The starting design is a 63-residue minibinder, two helices joined by a short loop, set against a response regulator from Aquabacterium sp.

Target sequence: MADRPTIVSGLTTAPALLDPAAVASPSAPEPGAGVGAEAANVEARRRVEGAVQVLLIEDLPRVQQILRDVVEEPSLYEVCAVADGEAQAIADFDRLQPHAVIIDLKLRQGSGLGFLQAVRARKLAVQPLLIVITNHALPVLETACRQAGADHFLDKSRDLGRLRGLMDQAFGRA

Starting binder: MSPEEREEERERAERLLMDQLRIALEGMYRNGDISEDFARRMMRIVREIFEAQRRERRRRRAQ

Computed backbone of the complex, before any changes:
């Protein structure tokens, strides 16, 4: 067993915030579509050749550098752009077609949740790996992010060390 | 539970989640952690996401 994902966000919603059928399933997809879409995402990610292209969405330069240090690995992961606001993130996303996006919810302009909503509206057949990392890890925000298509929801203060492992698992680099 | 009852329970849970979000965002605004504009945008976007999911569930059940 090459990895042990310790991130339990998104697998089950805590009972206190459960809407058992609707809210617990940001990763519970449309019937059939969710199963097919998840399988297509897994297959596409395993076929990425060369360095995985990663978009960072973060408005604070010190945090941008920390995230870059965590993410970048020669030949495996490359940060292709850093966006400090929602509009720039959407423009960079469309232009660069990244394989993964690391998304802070609080931004100087707009929000990371607005970015997620924009990506969902594109109805992509194959979606990039979408990881939210935030200082405001509220259960309701996790529910909304997952319903908008986030694959993972991480607390910036506790979960930063888990980021690489999630990427390794998603892209078959573990 | 009937499909209709299940949907009613989801909508109730969503209203509770929106109340929790409002309270948390108000606290963050009061503490200076976020702007009022950011709080309003977050409320709007979360509501839109929940509404979009509700419409999608209803569309599927009408088939």
């Amino acid at each position: 067993m090459a990895d042990r994902p310790t991130i339990v966000s998104g697998l089950t919603t805590a009972p206190a915030l459960l809407d058992p059928a609707a809210v617990a399933s940001p990763s519970a997809p449309e019937p059939g579509a969710g199963v097919g879409a998840e399988a297509a995402n897994v297959e596409a990610r395993r076929r990425v050749e060369g360095a995985v292209q990663v978009l960072l969405i973060e408005d604070l330069p010190r945090v941008q550098q920390i995230l870059r240090d965590v993410v970048e690995e020669p030949s495996l992961y490359e940060v292709c752009a850093v966006a400090d606001g929602e509009a720039q993130a959407i423009a960079d996303f469309d232009r660069l077609q990244p394989h993964a996006v690391i998304i802070d919810l609080k931004l100087r302009q707009g929000s990371g949740l607005g970015f997620l909503q924009a990506v969902r509206a594109r109805k992509l057949a194959v979606q990039p790996l979408l990881i939210v990392i935030t200082n405001h890890a509220l259960p309701v925000l996790e529910t909304a992010c997952r319903q908008a298509g986030a694959d993972h929801f991480l607390d910036k203060s506790r979960d930063l060390g888990r980021l690489r492992g999630l990427m390794d698992q998603a892209f078959g680099r573990a | 539970m009937s499909p209709e009852e299940r949907e009613e329970e989801r909508e109730r849970a969503e209203r509770l989640l929106m109340d929790q979000l409002r309270i948390a965002l108000e606290g963050m605004y009061r503490n200076g952690d976020i702007s009022e504009d950011f709080a309003r945008r977050m409320m709007r976007i979360v509501r839109e996401i929940f509404e979009a999911q509700r419409r999608e569930r209803r569309r599927r059940r009408a088939q």

Nothing here has been assayed: the structures and all effects on binding are model predictions.

The binder's first helix lays Leu17, Leu21, Ala24 and Met28 along the target's His136, Leu138, Val140 and Leu141. Its loop meets target Lys106. Its second helix covers the target's Leu113, Gln117 and the helical stretch from Thr143 to Ala148. Each design below is compared with the parent sequence, meaning the best one so far.

If E9P, F38V and R41I are made, binding is likely to be much poorer. The model finds no reliable pose. In the parent, binder Phe38 rests against target Lys106, Arg41 grazes target Gly110, and Glu9 has no steady partner. Proline may disrupt the first helix, and valine has less reach than phenylalanine, but these effects can't be separated.

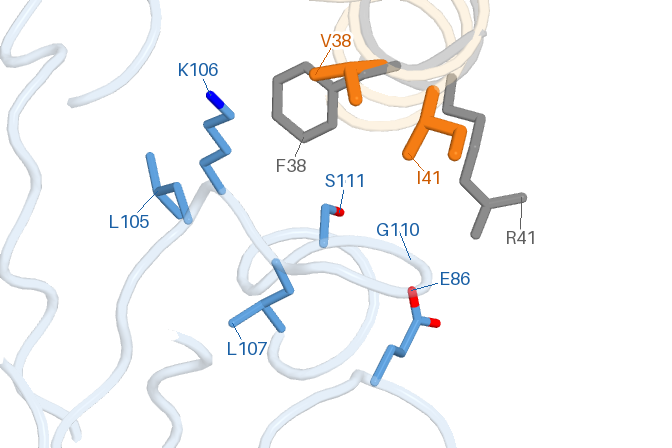
F38V and R41I overlaid on the parent's pose near target Lys106 and Gly110, with old side chains gray, new ones orange and target residues blue. These views use one predicted model apiece and draw its polar contacts as dashes; the text counts only contacts that most of the models share.

Once D33E, I34L and Q53L are made, the predicted interaction is badly undermined. No trustworthy placement emerges. The binder's Asp33 backbone had hydrogen-bonded to target Lys106, with Ile34 alongside, while Gln53 bonded to the backbone of target Gln147. Leucine's side chain can't make that last bond, and the loop edits may also matter.

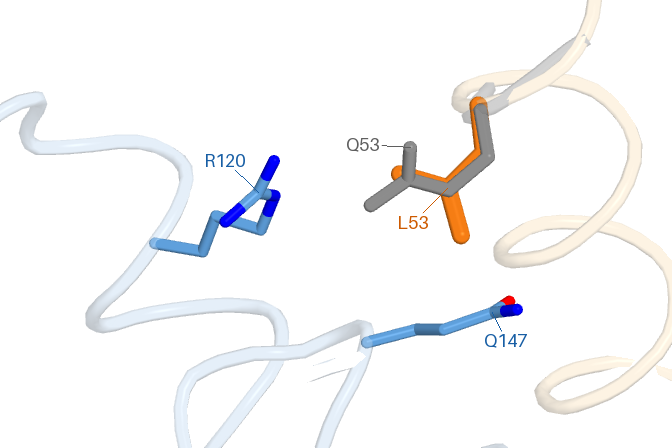
Q53L overlaid on the parent's pose, with target Arg120 and Gln147.

Predicted binding after R10E, E14D and L17F deteriorates sharply. Of these binder positions, only Leu17 had a steady partner, target Val140. The pose becomes uncertain, so contacts can't explain the loss. Aspartate's weaker preference for helices is one possible contributor.

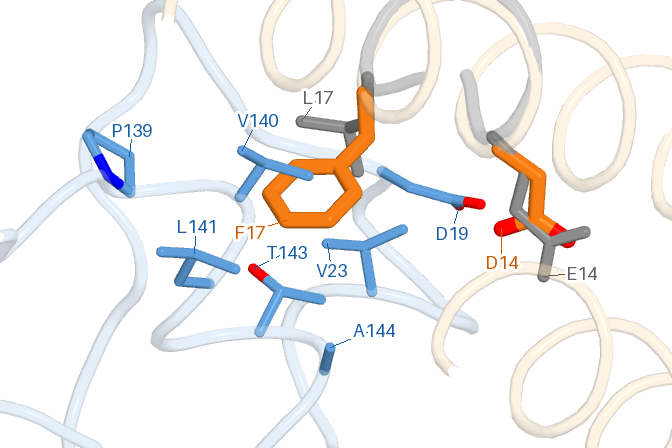
L17F and E14D overlaid on the parent's pose, near target Val23, Val140 and Thr143.

Applied together, R10F, M28E and E56D are predicted to be detrimental. Again the binder has no dependable placement. Its Met28 was the only one of these with steady contacts, lying against target His136 and Leu138. A carboxylate plausibly suits that partly greasy surface less well, though it isn't tested alone.

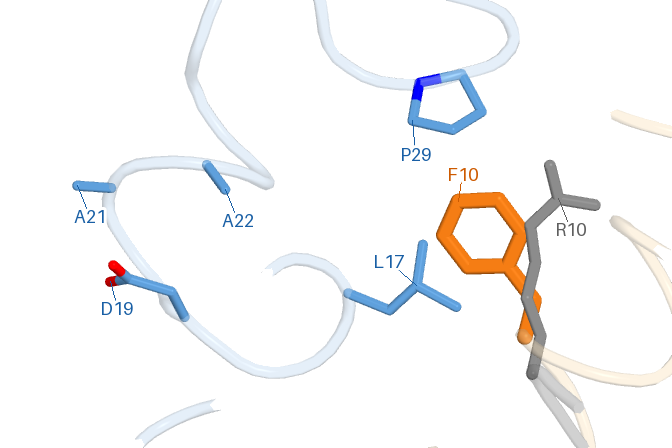
R10F near the target's Leu17, Asp19 and Pro29.

If R10N, L17V and V46F are made, binding is likely to be comparable. Binder Val46 met only target Ala144, whereas Phe46 also reaches Leu113, Leu141 and Cys145. But Val17 only brushes the target, and the shifted binder loses some contact with target Thr143 and Gln147. Gains and losses may cancel, and the parent stays.

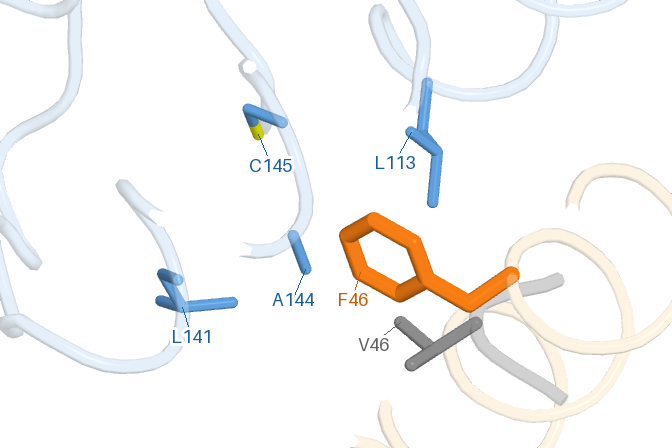
V46F among target Leu113, Leu141, Ala144 and Cys145.

With L17F and E48D, the predicted interaction is preserved at the parent's level. Binder Phe17 spreads from target Val140 onto Thr143 and Ala144, while the shorter Asp48 loses Glu48's hydrogen bond to target Gln117. The pose shifts, and neither edit is kept. Phenylalanine at 17 can evidently be accommodated, so it is unlikely to explain the earlier loss by itself.

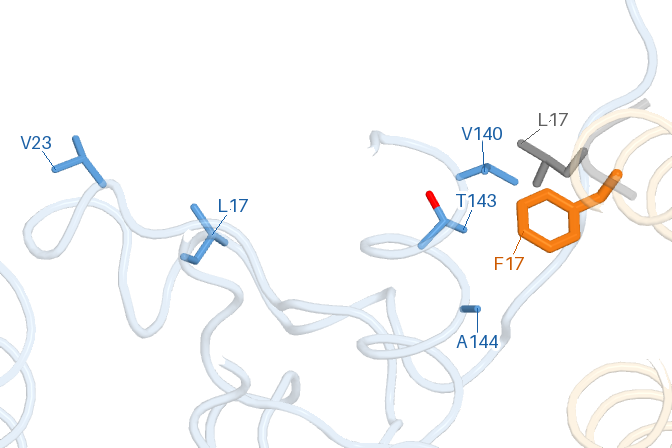
L17F beside target Val140, Thr143 and Ala144.

Predicted binding after A13Q and Q53K improves. Binder position 13 has no steady contact before or after. Lys53 still leans on target Gln147, but gives up the backbone hydrogen bond and sits near the like-charged target Arg120. That looks unfavorable, yet in the shifted pose binder Glu56 gains a salt bridge to Arg120, which may account for the gain. Both edits enter the parent sequence.

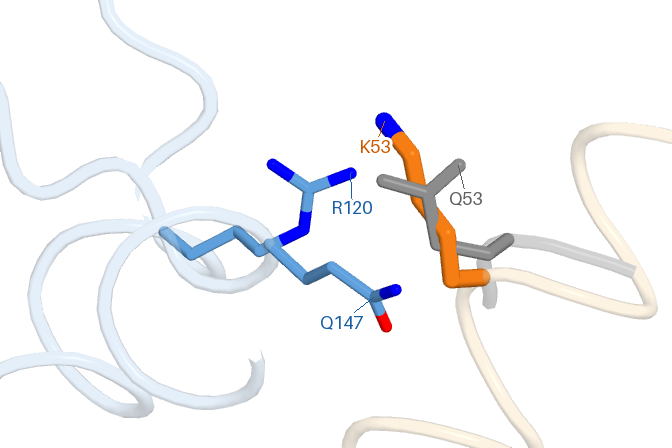
Q53K with target Arg120 and Gln147.

Applied alone, R41D is predicted to be beneficial. Binder Arg41 only skimmed target Gly110, and Asp41 has no steady partner in the adjusted pose, so its contacts offer no explanation. Replacing a positive charge with a negative one may suit a target face carrying Lys106 and Arg120. The edit is carried forward.

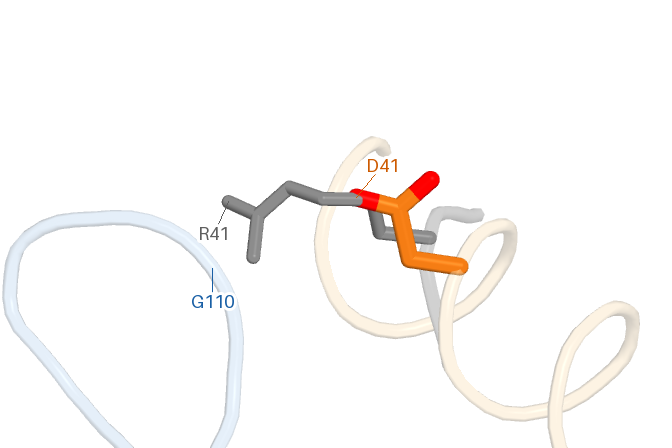
R41D near target Gly110.

If F38I, F50L and K53W are made, binding is likely to be far poorer. The model can't settle on a pose. In the parent, binder Phe38 covers target Lys106 and Ser111, and Phe50 spans target Val140, Thr143, Ala144 and Gln147. Losing both rings probably removes useful surface, while tryptophan adds bulk where Lys53 met target Gln147.

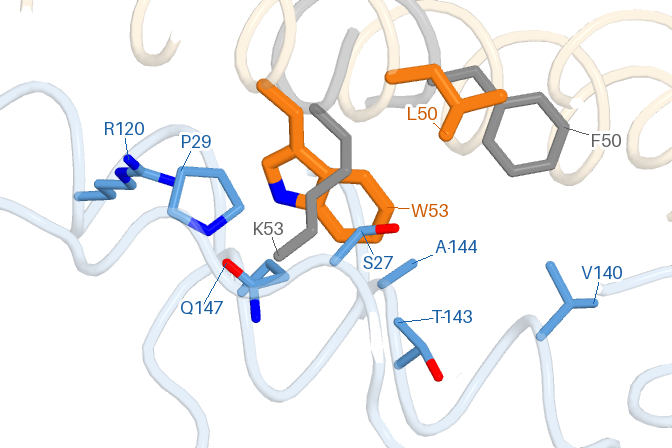
K53W and F50L overlaid on the parent's pose, near target Arg120, Thr143 and Gln147.

Once I34T is made, the modelled interaction is severely weakened. Binder Ile34 has no steady target contact in this parent, and Thr34 only grazes target Lys106. However, the neighboring Asp33 loses its backbone hydrogen bond to that lysine. I infer that isoleucine helps hold the loop in shape, which would also fit the earlier design containing I34L.

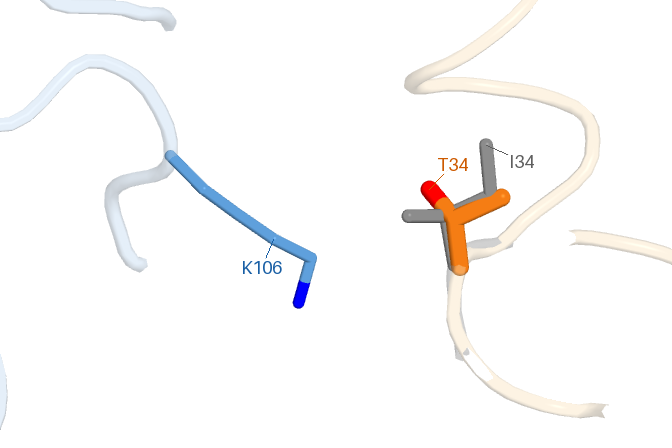
I34T beside target Lys106, with the old binder overlaid on the new pose.

Predicted binding after N31D remains comparable. Neither side chain, near the end of the binder's first helix, engages the target steadily. Extra negative charge apparently isn't useful everywhere, and the edit is not kept.

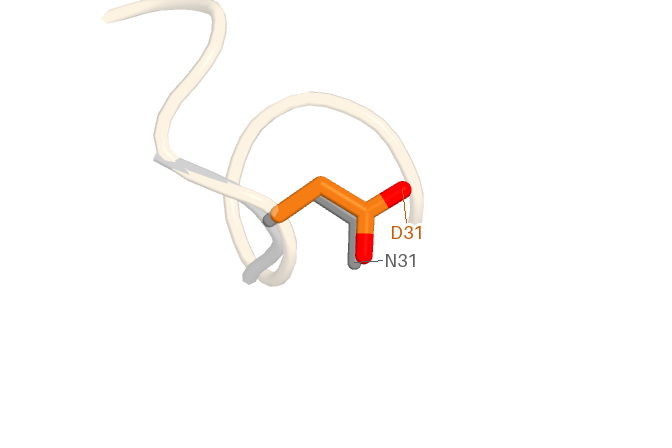
N31D, with no target residue close enough to draw.

Applied together, D33K, I34V and I49V are predicted to be highly detrimental. No credible pose remains. The binder's loop is altered again, now with a positive charge beside target Lys106. Valine also shortens binder Ile49, which was nestled among target Leu113, Ala144, Gln147 and Ala148. Any of these could contribute.

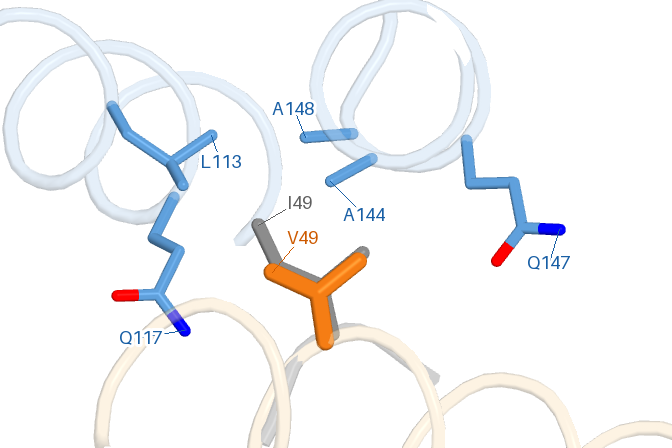
I49V among target Leu113, Ala144, Gln147 and Ala148.

If L17K is made, binding is likely to be much poorer. Binder Lys17 lies against target Val140 just as leucine did, so a simple loss of contact isn't the explanation. More probably, a charged group is costly beside this hydrophobic patch, where valine and phenylalanine were tolerated alongside other edits.

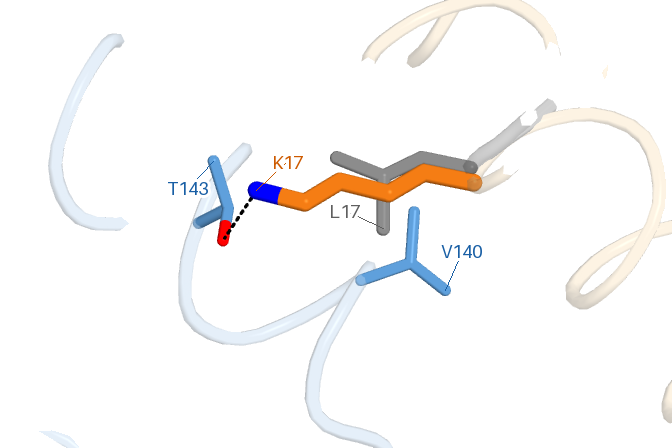
L17K next to target Val140 and Thr143.

Once R10Y, R40E and V46M are made, the predicted interaction is greatly strengthened. Binder Met46 keeps valine's contact with target Ala144 and extends to Leu113. Tyr10 brushes target Pro31, while position 40 stays without a steady partner. The binder resettles, bringing its Gln20 onto target Val140, Met28 onto target Leu141 and Asp33 onto target His136, at the cost of some earlier first-helix contacts.

A flexible hydrophobic side chain may fill the space at 46 well. Phenylalanine also reached target Leu113 without a net gain, though, so reach alone is not enough, and no edit here is isolated. All three join the parent sequence.

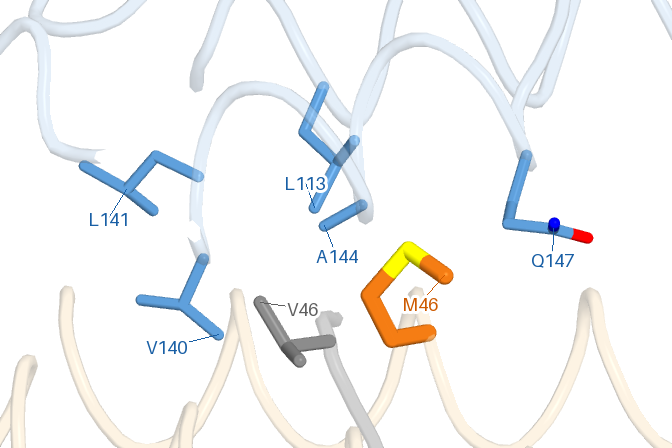
V46M with target Leu113, Leu141 and Ala144.

Predicted binding after L17G deteriorates. Binder Leu17 rests on target Thr143 in this parent, whereas glycine only comes marginally close to target Val23 and Val140. The pose moves, and binder Gln20 loses its contact with Val140. Less hydrophobic cover and a floppier helix are both reasonable explanations.

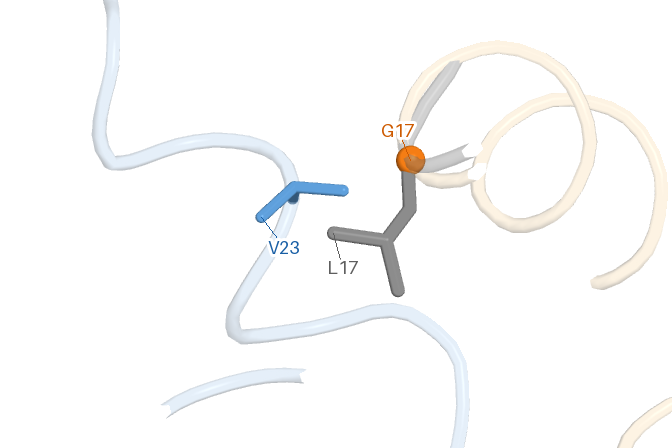
L17G near target Val23, with the old binder overlaid on the new pose.

Applied together, R6E and M46V are predicted to be detrimental. Binder Val46 retains target Ala144 but no longer reaches Leu113, and position 6 trades a faint contact with target Val23 for one with target Leu17. As the pose shifts, the binder's Leu17, Gln20 and Met28 all lose contacts. This supports a role for Met46, although R6E clouds the comparison.

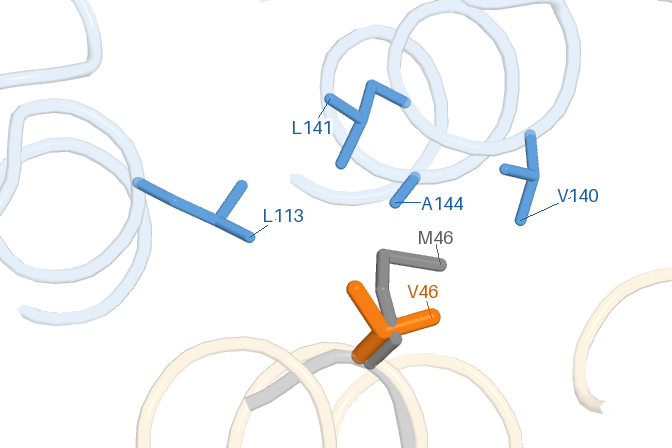
M46V near target Leu113 and Ala144, with the old binder overlaid on the new pose.

If I45W, M46V and F50T are made, binding is likely to be far poorer. The model gives no reliable placement. Binder Ile45 had fitted against target Leu113 and Gln117, where tryptophan may be too large. The other edits shrink the side chains that covered target Leu113, Ala144 and Gln147.

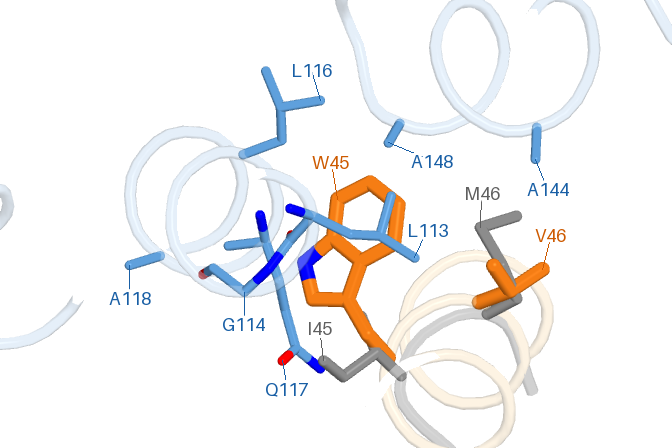
I45W and M46V overlaid on the parent's pose, near target Leu113, Gln117 and Ala144.

With L21W, E56Y and R60W, the predicted interaction is heavily undermined. The pose is again uncertain. Tyrosine can't replace binder Glu56's salt bridges to target Arg120 and Lys123. The tryptophans may also crowd the interface, since binder Leu21 sat against target Val140 and Arg60 skirted target Glu30, Pro31 and Ala33.

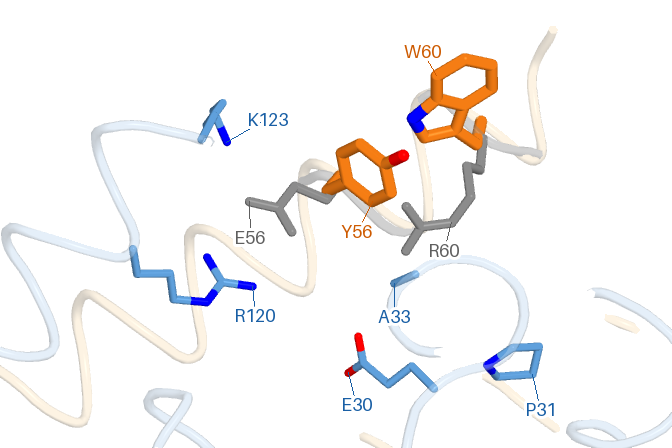
E56Y and R60W overlaid on the parent's pose, near target Glu30, Arg120 and Lys123.

The best design overall carries R10Y, A13Q, R40E, R41D, V46M and Q53K. It is predicted to bind far better than the start, with a confidently modelled interface.

Final binder: MSPEEREEEYERQERLLMDQLRIALEGMYRNGDISEDFAEDMMRIMREIFEAKRRERRRRRAQ

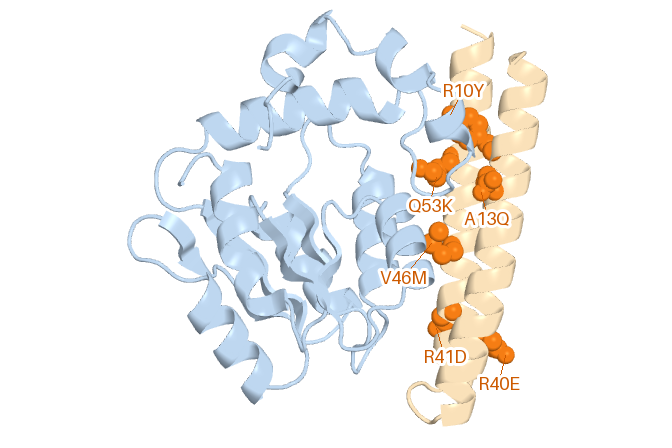
The whole final complex, with the target pale blue, the binder pale orange and the side chains that differ from the start as orange spheres.

For this target, the predictions favor a hydrophobic center with charged edges. The binder's second helix supplies Met42, Ile45, Met46, Ile49 and Phe50 to the surface formed by target Leu113, Gln117, Ala144, Gln147 and Ala148. Methionine is the best-supported choice at 46, though it is never tested alone. On the first helix, binder Leu17, Gln20, Leu21 and Met28 cover target Thr143, Val140, Leu141 and His136, and position 17 prefers a hydrophobic side chain.

Around that center, the predictions favor keeping binder Asp33, Ile34 and Phe38 for the approach to target Lys106, and Glu48 for its hydrogen bond to target Gln117. Aspartate is preferred over arginine at binder position 41. In the final model, binder Glu56 pairs with target Arg120 and Lys123, while binder Lys53 and Arg57 pair with target Glu30.

The clearest things to avoid are lysine or glycine at binder position 17 and threonine at 34, each unfavorable on its own. Introducing tryptophan at the interface or shrinking binder Phe38, Ile49 or Phe50 also looks risky, though that evidence comes only from combined edits.